Q: How does an antibody grip a mostly helical patch of HPr, the phosphocarrier protein from Bacillaceae, where oily side chains lie among polar and charged ones? Covering the former is favorable, but burying the latter costs them their water.

The target sequence is: MIKKQFIVNKETGFARPAILLVSLAHPFASDIFLECRGKRINLKHSPKSIMDIMDLEIKPGTEIYLKAIGADEVQAIEMIKDSLIKNDYVQ

The starting antibody Fv is: VH: EVKLVESGGGLVKLGGSLKLSCAASGFTFSSYFMSWVRQTPEKRLELVAAIYSYTGSAYYPDTVKGLFTISRDNAKNTLYLQMSRLKSEDTALYYCTRGYDDGILAFTLAYWGQGTSVTVSS VL: DIVLTQSTSSLSASLGDRVTITCRASQDIFDVLSWYQQRPDGTVKLLIYYADELESGVPSRFSGSGSGTDYSLTITNLEQEDIATYFCQQALLVAPLTFGGGTKLEIK

Structure prediction before any mutation:
Amino acid sequence: MIKKQFIVNKETGFARPAILLVSLAHPFASDIFLECRGKRINLKHSPKSIMDIMDLEIKPGTEIYLKAIGADEVQAIEMIKDSLIKNDYVQ
Amino acid sequence: EVKLVESGGGLVKLGGSLKLSCAASGFTFSSYFMSWVRQTPEKRLELVAAIYSYTGSAYYPDTVKGLFTISRDNAKNTLYLQMSRLKSEDTALYYCTRGYDDGILAFTLAYWGQGTSVTVSS
Amino acid sequence: DIVLTQSTSSLSASLGDRVTITCRASQDIFDVLSWYQQRPDGTVKLLIYYADELESGVPSRFSGSGSGTDYSLTITNLEQEDIATYFCQQALLVAPLTFGGGTKLEIK
């Protein structure tokens, strides 16, 4: 199990980041979760996962955590991290 | 300029094997989602294999899982599709494709080759 | 699976016309929809991504619209070079990544 914290950058609603997270998580064998404000959302339950993330009303400055459990957990978290940073969604 | 050139198609017997190649140029080959999409004689488009830039993990729809293998050779900038136990329904025009980016548009197929034709005969 | 339905498989129009091609998804795809042009020679080109974003080099007479489950491609001022088959594609999920059945456009 690996867990990583992020601070959200974007001013707009969290729809595109939510889509990115769900799409990127889909091909990995690991279970991958977004955690925010004590709520945990499985990223592999799309499209429900996208709606659940948007219902969190994540805003700039919000702390979120990505957690992965499985054989490819390290690779999953690193790819998601790099994509969030490249798209300027975090930090 | 991004260029994708497929080759290796042809006539093959039922139960036979064939390996398709896609020579790529004009981009950092290892950085992108790539896939094989086929067009059936009925003109339907179907994904048959995909490979991710970061993991090298492959996805296959159930119809070809265990029968097709996608791979890439980064030294040669070449994507491959190994097909085995070919059936008549595998007759199609096979396109090599590349994703738009490595993020939110990874599965938007920005570039397509010309296609290579595979005919499976009895 | 996300099923995409293009209810019109074939369409005839005149030069200079405006046509609209529709695509319906079996579930919400959050605007992650692409449109492709396949010319008679088999050449495939991305036209629209993210439902309404025009790809570089595509003429402005092409436009995309829609949201949720209902999407459209509109072509205005039809030209001879627009003879093609048009496919929608959901780019949200790769397992499996799915296409509409296509709409063949002919100029009469």

A: Each mutant tests that balance against the reference, the best design so far. All structures and binding outcomes here are computed predictions, with nothing measured. HC and LC mark the antibody's heavy and light chains, and unprefixed residues are the target's. Numbering is sequential along each chain, following no antibody scheme.

Q: Does HC Y54L + HC T55H reduce the hold on the target?

A: Yes, the predicted hold is greatly reduced. In the reference, these CDR-H2 residues touch M79 and F28, respectively. The mutant trades away one ring and adds another next door, which may spoil the fit, but it has no reliable docked structure to show how.

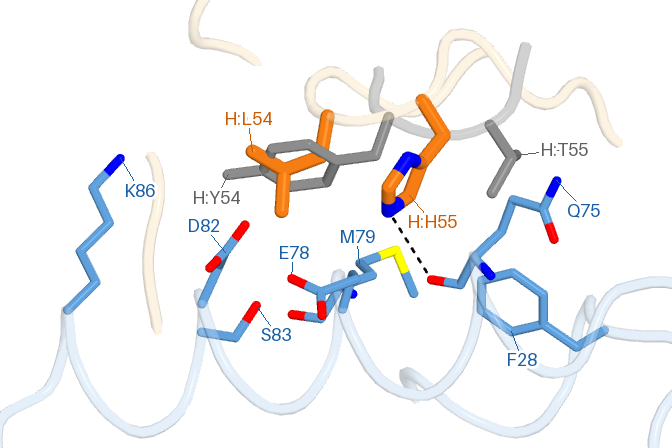
HC Y54L + HC T55H near target F28 and M79, with old side chains gray, new ones orange and target residues blue. These views use one predicted model apiece and draw its polar contacts as dashes; the text follows the consensus of the predictions, so the two can differ.

Q: Does HC T55L + LC L93S make it bind better?

A: No, it is predicted to bind far worse. HC T55 rests against F28, and LC L93, in CDR-L3, against H26. Leucine may crowd the first spot and serine underfill the second, though the mutant's placement is uncertain.

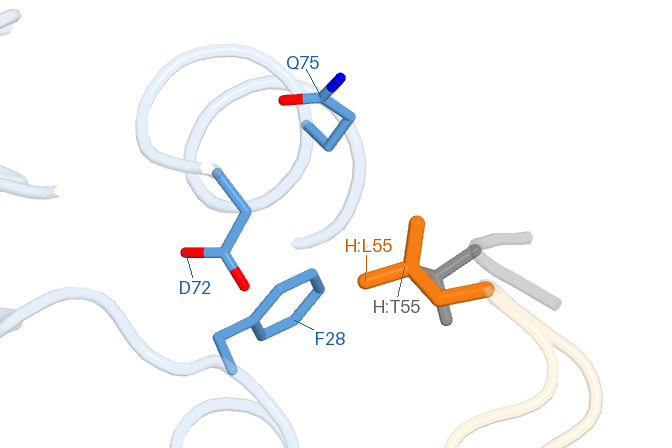
HC T55L near target F28, D72 and Q75.

Q: True or false: HC Y52N + LC Q27F strengthens binding.

A: False; predicted binding gets much weaker. HC Y52 in CDR-H2 lies on P27, and LC Q27 in CDR-L1 on P47. Aromatic rings pair well with proline, so losing the tyrosine may cost more than phenylalanine repays. No dependable pose confirms this.

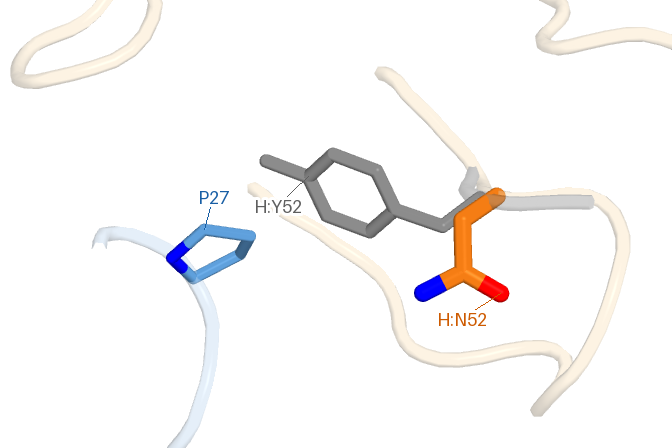
HC Y52N overlaid on the reference pose, beside target P27.

Q: Does HC Y54L + HC F107D loosen the hold?

A: Yes, the modelled hold is far looser, with no clear docking position. The rings that met M79 and, from CDR-H3, S23 are both gone. Aspartate might also bring an unpaired charge into the interface.

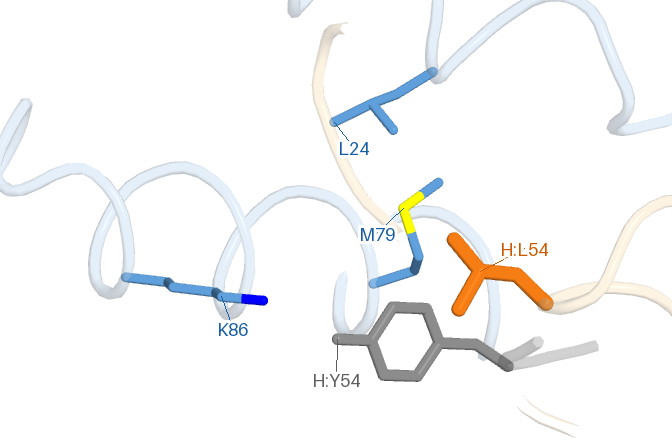
HC Y54L near target L24, M79 and K86.

Q: Does HC F107M + LC F30R improve binding?

A: No, computed binding is far worse. Besides altering the contact with S23, this removes a CDR-L1 ring nestled among I19, P47, I50 and M51. Arginine probably suits that nonpolar cluster poorly, although the new contacts cannot be assigned.

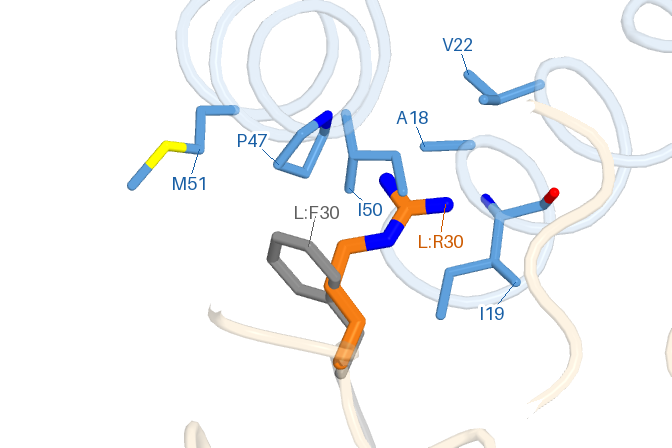
LC F30R overlaid on the reference pose, among target I19, P47, I50 and M51.

Q: True or false: HC Y54L + LC V32W strengthens binding.

A: False; binding is expected to weaken sharply. LC V32 in CDR-L1 touches I19, where tryptophan may be too bulky, and the ring against M79 is again removed. Without a trustworthy pose, either could be responsible.

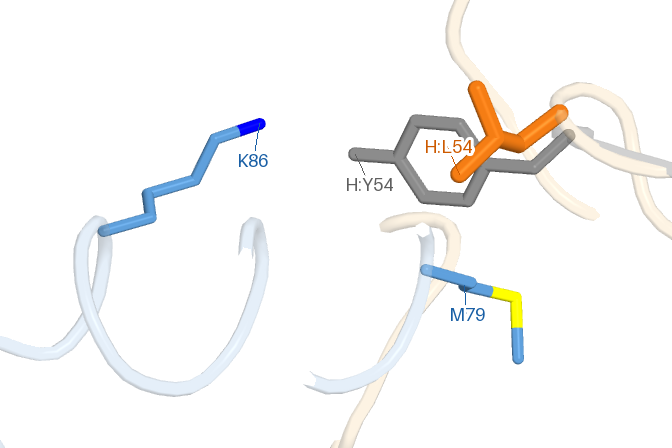
HC Y54L overlaid on the reference pose, near target M79 and K86.

Q: Does HC Y54F + LC L92W reduce the hold?

A: Yes, the predicted hold drops steeply. Phenylalanine keeps the ring that met M79, losing only a hydroxyl. LC L92 in CDR-L3 touches I50 and hydrogen-bonds to S23 through its backbone, an arrangement tryptophan might displace. The mutant's geometry is too uncertain to tell.

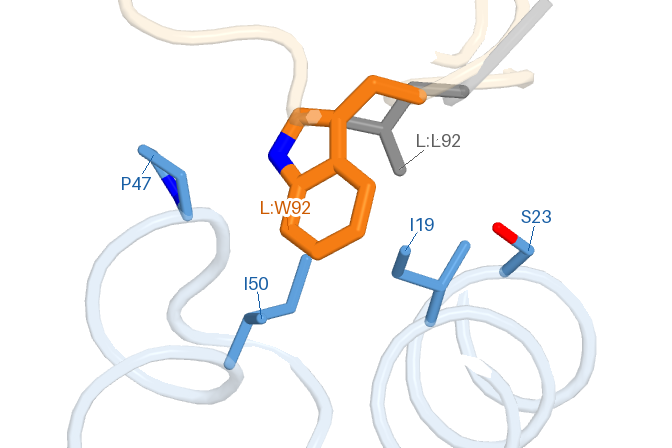
LC L92W overlaid on the reference pose, near target I19, S23, P47 and I50.

Q: Does HC G103M + LC Y50D make it bind better?

A: No, predicted binding stays about the same. HC G103 in CDR-H3 only grazes L20 and N87, whereas methionine reaches S83 and K86, with a backbone hydrogen bond to S83. In CDR-L2, aspartate replaces tyrosine's hydrogen bond and packing against R16 with a salt bridge, and HC I104 loses touch with R16. Gains and losses may cancel. The starting design remains the reference.

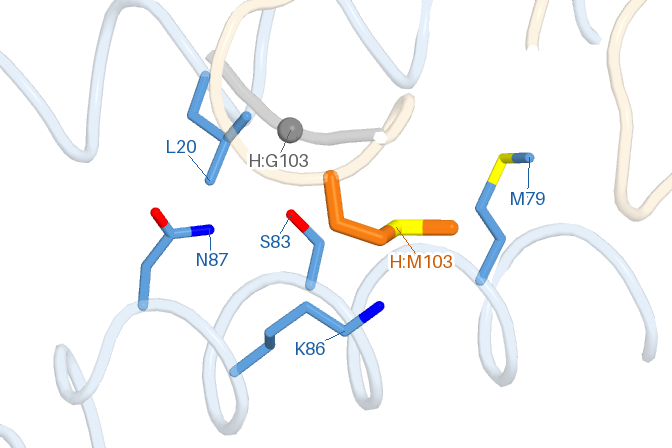
HC G103M near target L20, S83, K86 and N87.

Q: True or false: HC Y54W + HC F107G strengthens binding.

A: True, predicted binding improves greatly, and this becomes the reference. Where tyrosine touched M79, tryptophan spans L24, P27, F28 and M79 and hydrogen-bonds to the backbone of L24. Its broad ring, carrying an NH donor, seems well matched to this oily patch.

Glycine gives up the S23 contact, perhaps letting the loops resettle. HC Y52 gains H26, HC I104 gains L20 and LC F30 gains M54, while LC L92 loses its S23 hydrogen bond and I50 contact. Neither mutation can be credited alone.

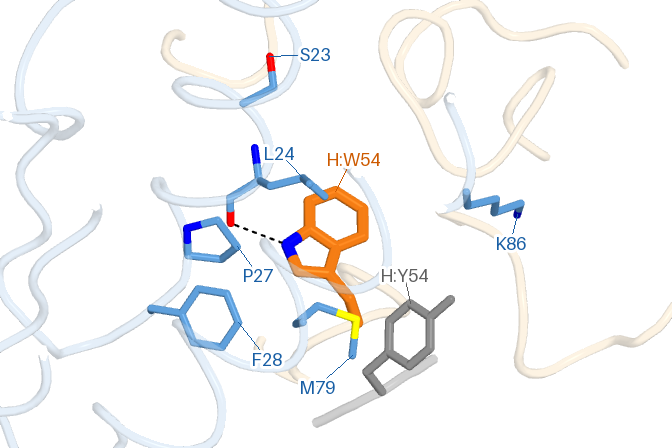
HC Y54W near target L24, P27, F28 and M79.

Q: Does HC G103P + HC I104V weaken the hold?

A: No, the modelled hold becomes firmer, and both mutations join the reference. Proline presses against L20 and L24, where glycine hardly reached L20, and may stiffen CDR-H3. The smaller valine keeps isoleucine's contacts with R16, I19 and L20. HC D102 switches its salt bridge from K86 to R16, which LC Y50 stops leaning on. H26 gains hydrogen bonds from HC Y52 and the backbone of LC L93.

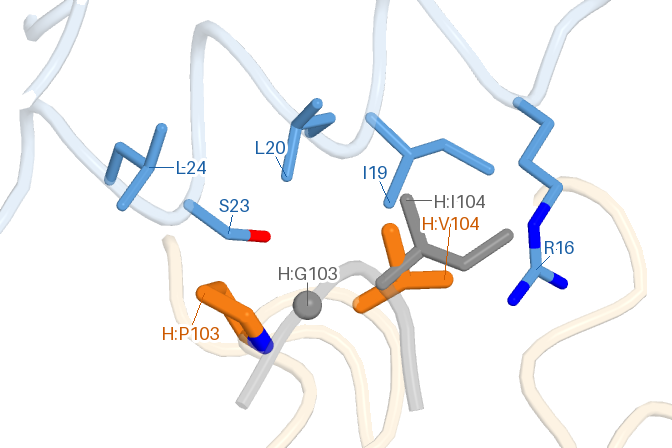
HC G103P + HC I104V near target R16, I19, L20 and L24.

Q: Does HC F29L + LC L97P improve binding?

A: Yes, predicted binding goes up, and both are carried forward. Neither position, in CDR-H1 and CDR-L3 respectively, steadily touches the target before or after, and LC L93 loses a contact with S23. The contacts do not explain the gain; an effect on loop shape is possible.

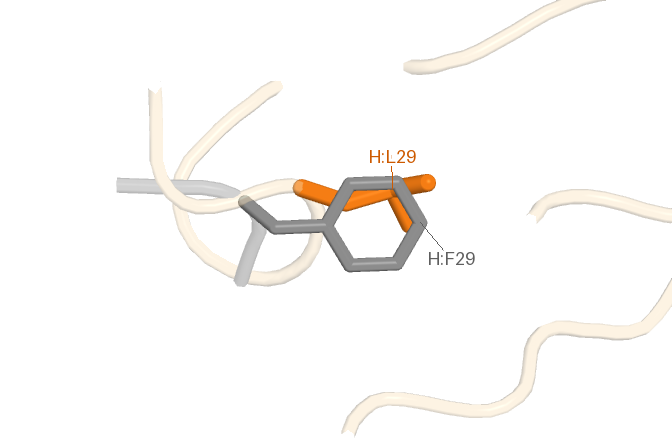
HC F29L, with no target residue close enough to draw.

Q: True or false: HC V104W + LC V94N strengthens binding.

A: False; computed binding gets far weaker. Tryptophan keeps R16 and L20 but loses I19. LC V94 in CDR-L3 fits among V22, H26, H45, S46 and P47, whereas asparagine retains only H26 and S46, hydrogen-bonding to the latter's side chain and backbone. The R16 salt bridge passes from HC D102 to LC E53, HC P103 leaves L20, and HC S57 loses its hydrogen bond to the P27 backbone. The new polar bonds apparently cannot repay the lost fit.

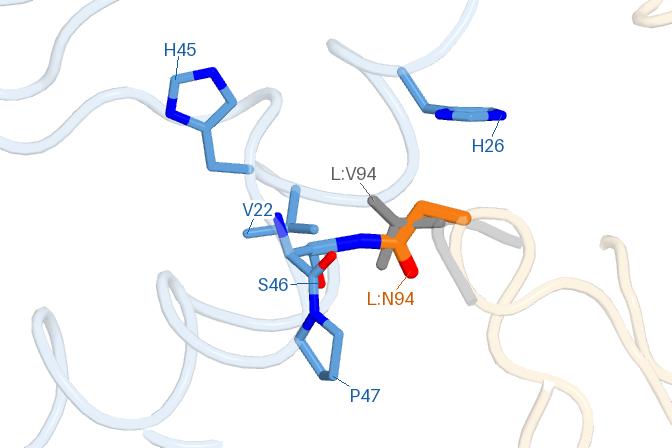
LC V94N near target V22, H26, H45, S46 and P47.

Q: Does HC Y52H + HC W54K reduce the hold?

A: Yes, the predicted hold is much reduced. Histidine keeps P27 but loses tyrosine's packing and hydrogen bond with H26, which LC V94 also leaves. Lysine touches only M79, suggesting that a slim, charged chain cannot cover the patch beneath tryptophan.

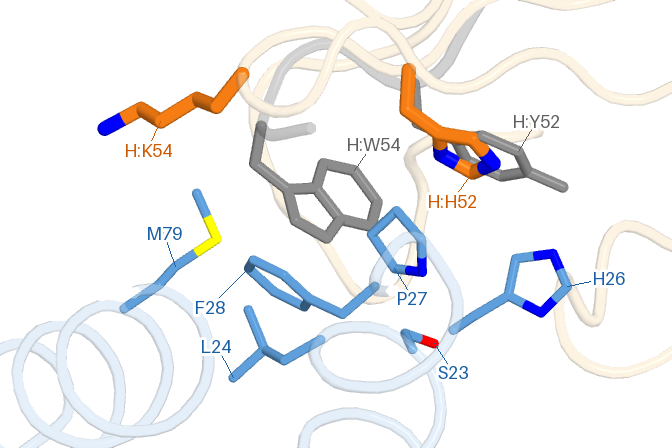
HC Y52H + HC W54K near target L24, H26, P27, F28 and M79.

Q: Does HC W54R + HC V104I make it bind better?

A: No, it is predicted to bind far worse. Arginine keeps only M79, while isoleucine touches the same residues as valine. LC Y50 picks up R16 and LC L92 picks up P47, but HC D102 loses its R16 salt bridge, LC F30 loses M54 and LC V94 loses H26. Isoleucine was tolerated earlier, so arginine is the likelier cause, though it is not tested alone.

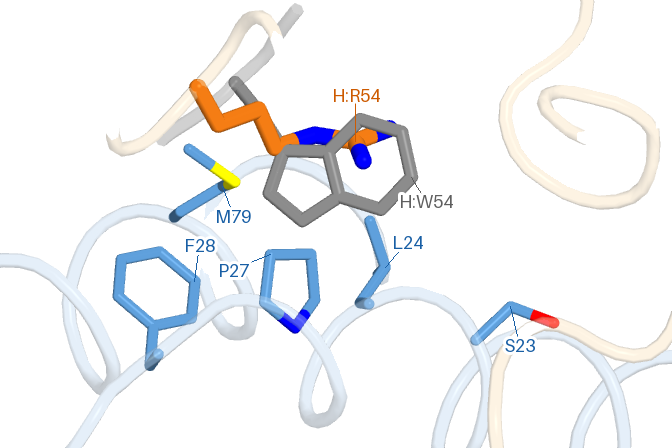
HC W54R near target L24, P27, F28 and M79.

Q: True or false: HC Y52Q + HC W54M strengthens binding.

A: False; modelled binding weakens greatly. Glutamine keeps P27 but not H26. Methionine retains L24 and M79, losing P27, F28 and the backbone hydrogen bond, and LC V94 slips off H45 and P47. Being nonpolar may not suffice at HC 54, although the loss of HC Y52 clouds that inference.

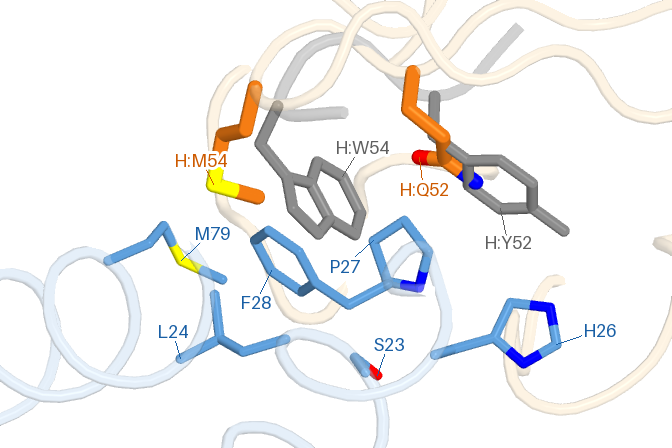
HC Y52Q + HC W54M near target L24, H26, P27, F28 and M79.

Q: Which design comes out best overall?

A: The one carrying HC F29L + HC Y54W + HC G103P + HC I104V + HC F107G + LC L97P. It is predicted to bind far better than the start, with a confidently modelled interface.

Its sequence is: VH: EVKLVESGGGLVKLGGSLKLSCAASGFTLSSYFMSWVRQTPEKRLELVAAIYSWTGSAYYPDTVKGLFTISRDNAKNTLYLQMSRLKSEDTALYYCTRGYDDPVLAGTLAYWGQGTSVTVSS VL: DIVLTQSTSSLSASLGDRVTITCRASQDIFDVLSWYQQRPDGTVKLLIYYADELESGVPSRFSGSGSGTDYSLTITNLEQEDIATYFCQQALLVAPPTFGGGTKLEIK

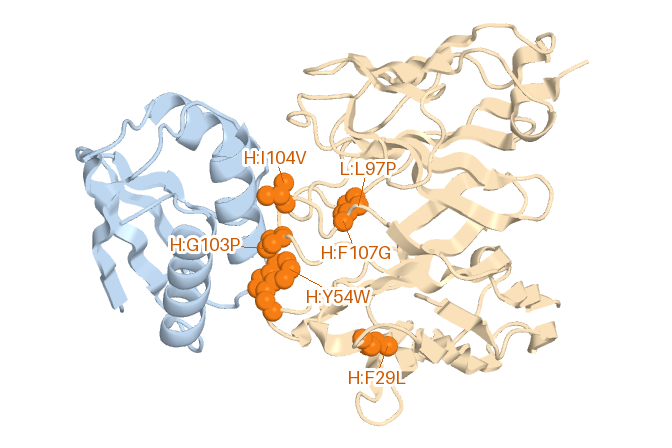
The whole final complex, with the target pale blue, the binder pale orange and side chains that differ from the start as orange spheres.

Q: What does this target want from a binder?

A: The predictions favor closely fitted nonpolar surfaces, supported by well-placed polar bonds. In CDR-H2, that means tryptophan at HC 54 over L24, P27, F28 and M79, tyrosine at HC 52 against H26 and P27, and small polar residues at HC 55 and HC 57. In CDR-H3, they favor aspartate at HC 102 for R16, compact proline and valine at HC 103 and HC 104 along I19, L20 and L24, and glycine at HC 107. The light chain supplies a ring at LC 30 for I19, I50, M51 and M54, and valines at LC 32 and LC 94 for I19 and the area around V22 and P47.

They disfavor mutants that put charge at HC 54 or LC 30, remove the tyrosine at HC 52, make LC 93 or LC 94 polar, or place tryptophan at LC 32, LC 92 or HC 104. Because the mutations come in pairs, each single-position preference remains an inference.